# Side-chain preferences of a minibinder against a TetR family regulator

The starting design was a 64-residue, two-helix minibinder modelled against a largely helical surface of a TetR family transcriptional regulator from Actinomycetes.

Target sequence: MSQREDLLAGAKKCLVEKGYGKTTARDIAAVSGAHLASIGYHFGSKDKLMNTAVIEATSDWGDIFGNALQASRAERPSQRLRALFETLFASVPEHHDLMVAGVQAFGQAQFDEDIAAPLLEGLREARREMAALLLDLSPEEVDDATAAGLGSILYNLVTGYVLQYLVEPDGLPSPDQAVEGLHRLVQPGPA

Starting binder: MSEEQRELLDLAKRKYDKIVRKYREAREEGGPEGDAKAFEYKLMIILHLVSVVPIAIALAAAAS

Helix 2 supplied most of the interface, presenting a mainly hydrophobic face from Phe39 to Ala61. Helix 1 added nonpolar contacts through Leu8 and Leu11, and polar ones such as a salt bridge from Glu7 to target Lys48.

All structures, and every verdict on whether an edit helped, hurt or left binding unchanged, were computed rather than measured. Each mutant was compared with its parent, the best design up to that point. Edits always refer to binder residues.

## Along helix 2

The first mutant changed Ile57 to Asp, replacing a side chain that rested against target Ile115, Pro118 and Leu119. It was predicted to bind worse and could not be placed reliably on the target. A carboxylate probably paid too high a price for shedding water beside this nonpolar patch.

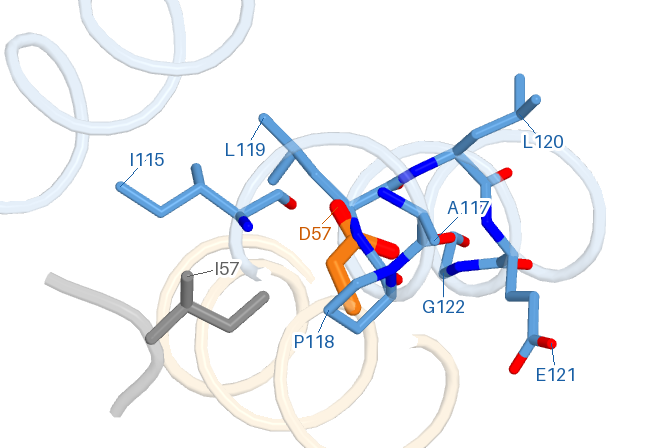
Ile57 to Asp, overlaid on the parent's pose near target Ile115, Pro118 and Leu119, with the old side chain gray, the new one orange and target residues blue. Dashes in these pictures mark polar contacts in a single prediction; the text goes by what most predictions agree on, which may be fewer bonds.

Glu40 to Leu altered a residue lying against target Gly66 and Leu69. This mutant ranked lower, and its binding mode was uncertain. Leucine might seem well suited to those neighbours, so the contacts did not explain the loss.

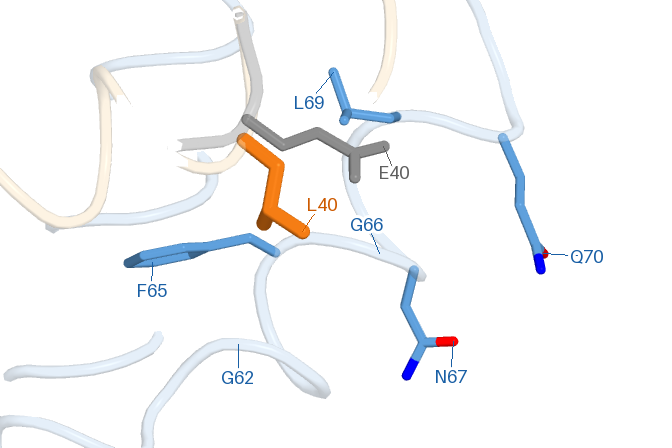
Glu40 to Leu, with target Gly66, Leu69 and Gln70.

His48, which only grazed target Ser59, was changed to Phe. The result was a predicted loss, without a dependable model of the complex. A phenyl ring cannot hydrogen-bond as histidine can, which may have mattered beside a serine.

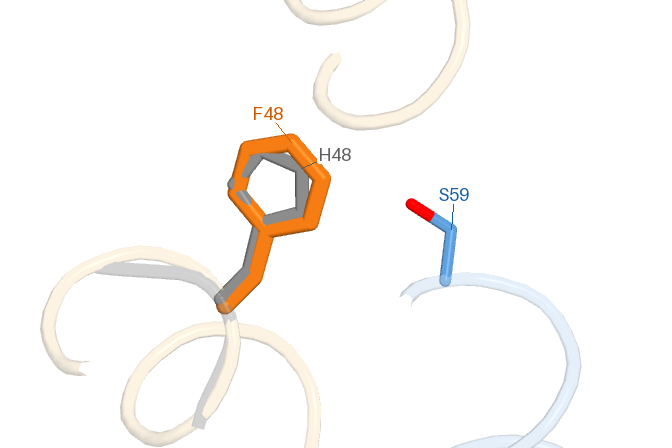
His48 to Phe, overlaid on the parent's pose beside target Ser59.

Met44 to Ala and Ile45 to Gly trimmed side chains that touched the target at Gly62 and Asp63, and at Glu129, respectively. The pair ranked lower and left the binder's position unresolved. Lost packing or glycine's tendency to loosen a helix could have been responsible.

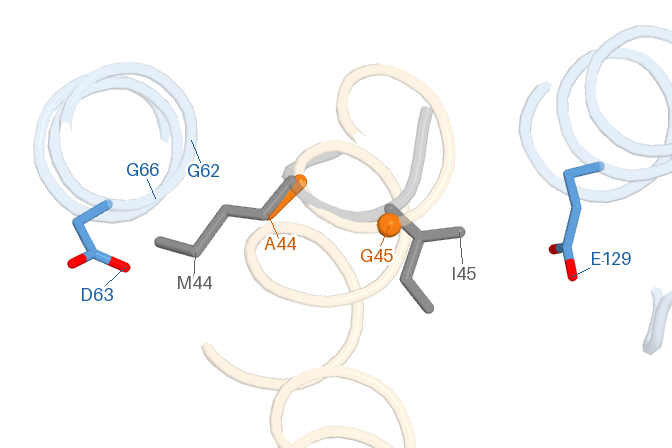
Met44 to Ala and Ile45 to Gly, with target Gly62, Asp63 and Glu129.

## Around target Leu69, Leu98 and Met99

Glu40 to Ile was combined with Ile55 to Asn. The glutamate had met target Gly66 and Leu69, and the isoleucine target Leu98. Predicted binding worsened, and no trustworthy arrangement emerged. An amide is a plausible mismatch for a leucine neighbour, but the two edits' effects could not be separated.

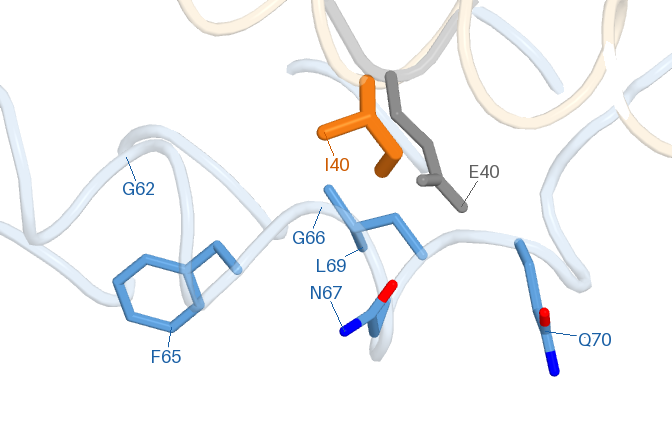
Glu40 to Ile, overlaid on the parent's pose near target Gly66 and Leu69.

Tyr16 to Phe removed the hydroxyl from a residue hydrogen-bonded to target Glu125, while Glu40 to Ala shortened the side chain beside target Gly66 and Leu69. Together they gave a predicted loss and an ill-defined complex. The missing hydrogen bond may have contributed, although every mutant with a nonpolar residue at position 40 had ranked lower.

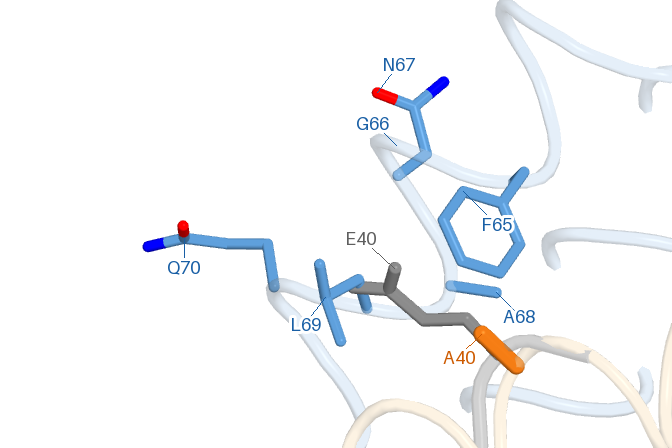
Glu40 to Ala, with target Gly66, Leu69 and Gln70.

Binder Ile55 to Leu shifted the branch point of the side chain facing target Leu98. This mutant was predicted to bind worse, with its placement in doubt. Because size and hydrophobicity hardly changed, shape appeared to matter here.

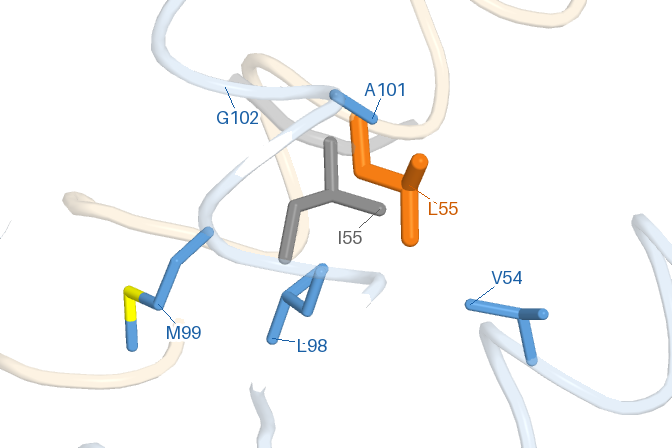
Binder Ile55 to Leu, with target Val54, Leu98 and Ala101.

Ser51 to Ile replaced a small polar residue in marginal contact with target Met99. The predicted gain was large, and this mutant became the parent. Ile51 nestled against target Leu88 and Met99, probably filling hydrophobic space that serine had left open. Elsewhere, binder Ala12, Leu47 and Leu49 gained contacts with target Ile55, Thr87 and Glu129, respectively, while binder Ile46 parted from target Leu84.

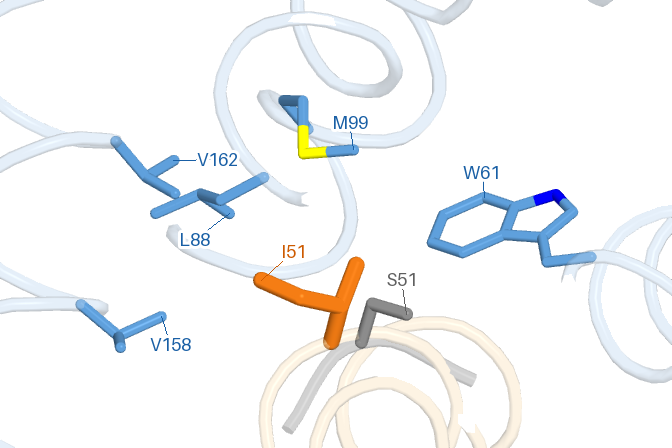
Ser51 to Ile, with target Trp61, Leu88 and Met99.

## The rim of the interface

Lys15 to Thr and Ala61 to Leu were made together. The lysine had lain along target Glu56 and Ser59, and the alanine against target Ile115. The mutant ranked below the parent. Thr15 touched target Ile55 instead, Leu61 found no additional partner, and binder Ile51 lost target Leu88. Removing a positive charge near Glu56 was one possible cause, though neither edit was tested alone.

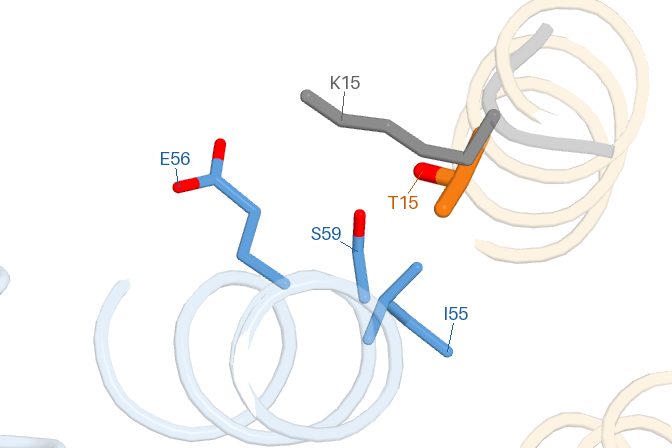
Lys15 to Thr, with target Ile55, Glu56 and Ser59.

Asp35 to Asn neutralized a residue with no lasting hold on the target. Predicted binding was essentially unchanged, and the parent was kept. Asn35 likewise stayed clear of the target, which probably explained the tolerance, although binder Leu47 lost its contact with target Thr87.

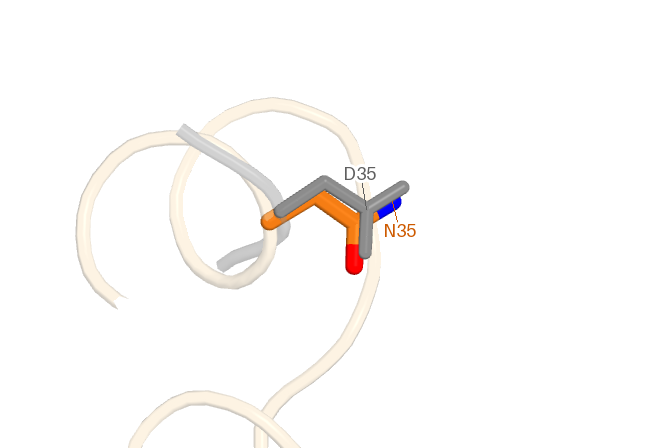
Asp35 to Asn, with no target residue near enough to be drawn.

## The main face of helix 2

Ile45 to His and Ile46 to Arg altered adjacent residues that both touched target Glu129, with Ile46 also reaching target Met130 and Leu133. The mutant was predicted to bind far worse and yielded no credible bound model. Any attraction between arginine and Glu129 apparently failed to offset the replacement of two hydrophobic side chains.

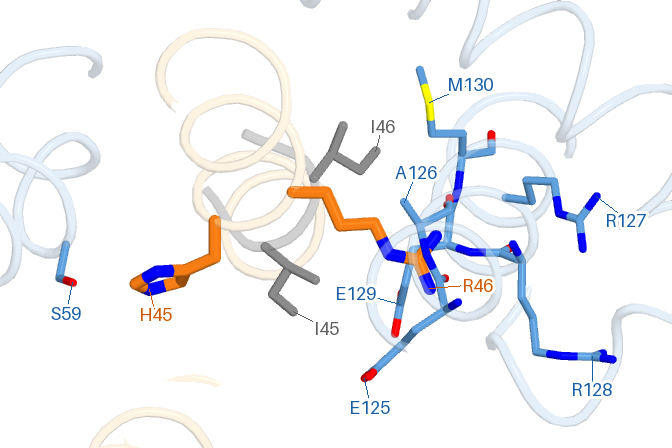
Ile45 to His and Ile46 to Arg, overlaid on the parent's pose near target Ala126, Glu129 and Met130.

Pro54, seated against target Gly102, Phe106 and Leu119, was changed to Arg. A large predicted loss followed, and the binder could not be positioned with confidence. The long, charged side chain probably did not fit a nonpolar site that had held a compact ring.

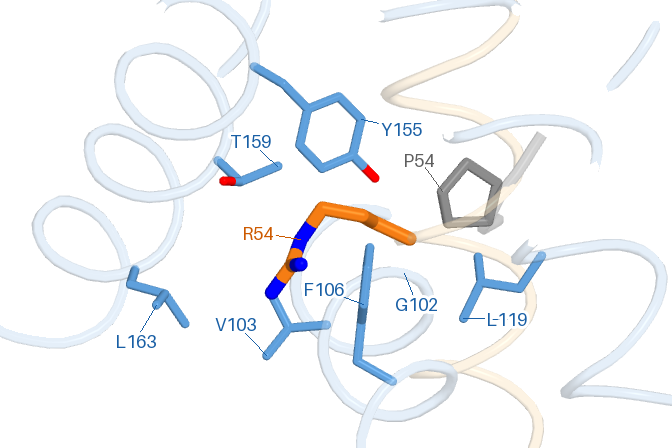
Pro54 to Arg, overlaid on the parent's pose near target Gly102, Phe106 and Leu119.

Lys15 to Leu was paired with Met44 to His. In the parent, Lys15 contacted target Glu56 and Ser59, and Met44 contacted target Gly62. This combination ranked lower. His44 hydrogen-bonded to the backbone of target Thr58 and met target Ser59, Trp61 and Phe65, while Leu15 touched target Ile55 and Glu56. These added contacts did not account for the result. Both mutants lacking Lys15 had ranked lower, suggesting a role for its charge, but each carried a second edit.

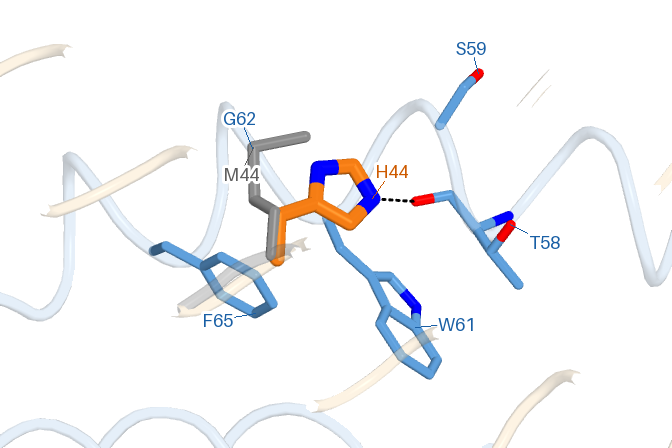
Met44 to His, with target Thr58, Ser59, Trp61 and Phe65.

Binder Ile55 to Asn was next made alone, again at the contact with target Leu98. It ranked far lower, and the bound geometry was unreliable. Taken with the leucine mutant, this suggested that the site favored both the hydrophobicity and the shape of isoleucine.

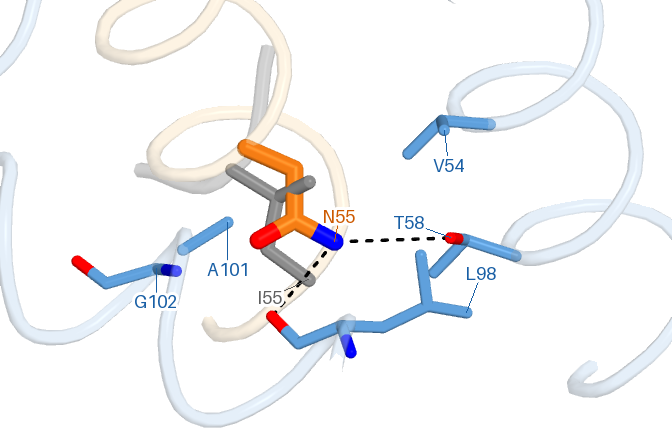
Binder Ile55 to Asn, with target Val54, Thr58 and Leu98.

Leu47 to Tyr was combined with Asp35 to Asn. Leu47 had sat against target Trp61, Thr87 and Leu88, whereas Asp35 had no steady partner. The mutant was predicted to bind better, and both edits were carried forward. Tyr47 hydrogen-bonded to target His95 and the backbone of target Thr58, and lay among target Thr58, Trp61, Gly62, Leu88 and Ser91, although binder Ile51 gave up Leu88. Asn35 merely brushed target Arg73 and had been neutral alone, so the gain probably came from tyrosine, whose ring provided packing while its hydroxyl reached polar partners.

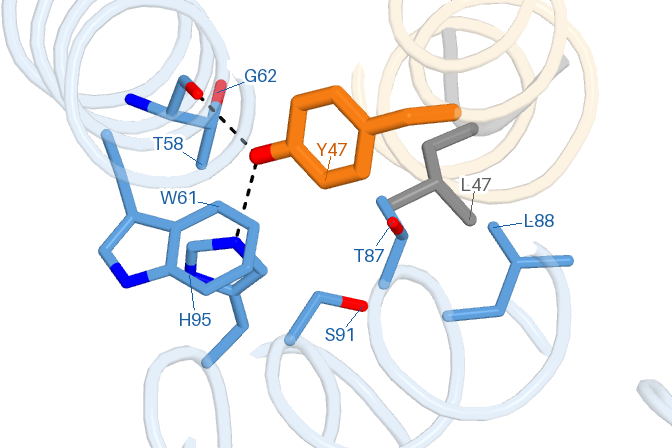
Leu47 to Tyr, with target Thr58, Trp61, Leu88 and His95.

Met44 to Arg and Leu59 to Phe followed. The methionine had bordered target Gly62 and Asp63, and the leucine target Tyr20, Asn51 and Val54. The pair ranked higher and became the parent. Arg44 formed a salt bridge with target Asp63 and a hydrogen bond to target Asn67. Phe59 kept the leucine's partners and extended to target Leu98 and Ala101, while binder His48 gained a hydrogen bond to target Ser59. Charge pairing, broader aromatic packing or both could have produced the gain.

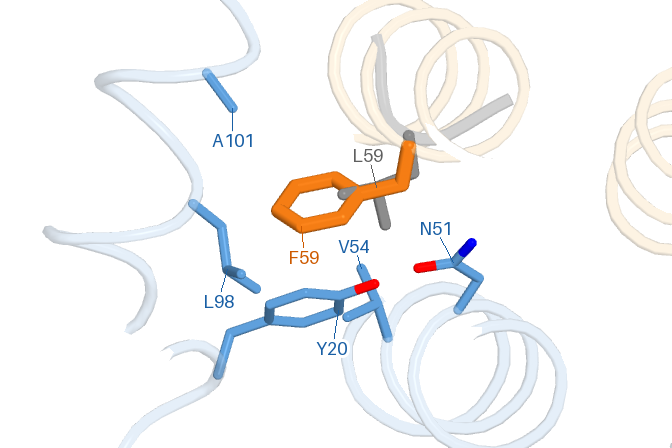
Leu59 to Phe, with target Tyr20, Asn51, Val54, Leu98 and Ala101.

## Near the binder's termini

Met1 to Tyr changed the N-terminal residue, whose backbone hydrogen-bonded to target Asp114. The outcome was a predicted loss. Tyr1 leaned against Asp114 without that bond, binder His48 lost its bond to target Ser59, and binder Leu8 and Ala56 both drew away from target Ile55. The bulky ring may have shifted how the binder sat.

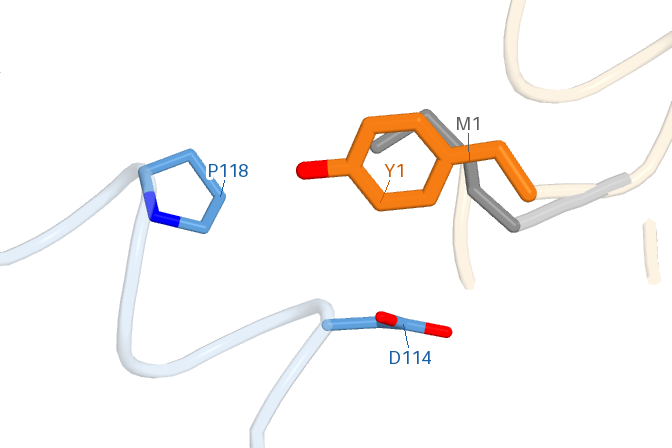
Met1 to Tyr, with target Asp114 and Pro118.

Ala56 to Leu enlarged a side chain abutting target Ile55. This mutant was predicted to bind far worse. Leu56 kept that partner and binder Arg44 gained target Phe65, but binder Met1, Leu11 and Lys15 lost their links to target Asp114, Thr52 and Ser59, respectively. The extra bulk probably wedged helix 1 away from the target.

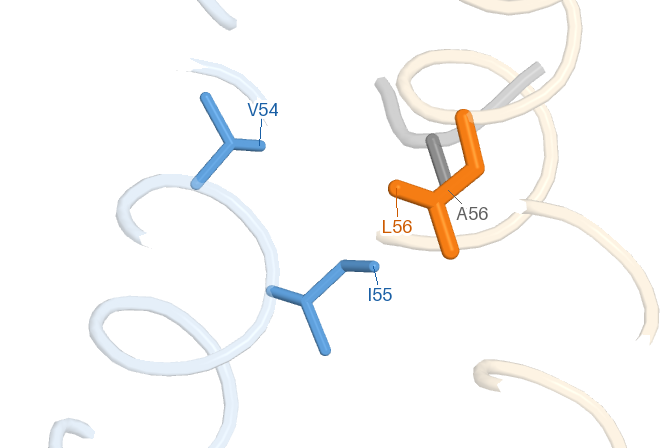
Ala56 to Leu, with target Val54 and Ile55.

## The interface as a whole

The best design carried Asp35 to Asn, Met44 to Arg, Leu47 to Tyr, Ser51 to Ile and Leu59 to Phe. It was predicted to bind far better than the starting design, and its interface was modelled with confidence.

Final binder: MSEEQRELLDLAKRKYDKIVRKYREAREEGGPEGNAKAFEYKLRIIYHLVIVVPIAIAFAAAAS

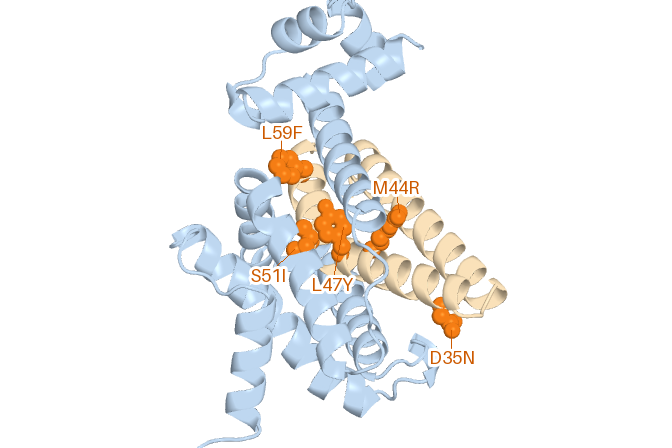
The whole final complex, with the target pale blue, the binder pale orange and side chains that differ from the start as orange spheres.

Against this target, the predictions favored a hydrophobic helix 2 face with closely fitted side chains. The clearest preferences were isoleucine at binder position 51 against target Met99, proline at 54 near target Phe106, and isoleucine at 55 and 57. The isoleucines at 45 and 46 were supported as a pair, while Phe39, Leu43, Leu49 and Val50 contributed contacts but were never varied.

Polar groups were favored where they had partners: Tyr47 with target Thr58 and His95, and His48 with target Ser59. Arginine at 44, facing target Asp63, and phenylalanine at 59 were favored jointly. The predictions also supported keeping binder Met1 and Glu40 and, less directly, Lys15 and Tyr16. They argued against placing charged or unpartnered polar groups on the nonpolar patches, and against adding bulk at binder position 56, where alanine already reached the target.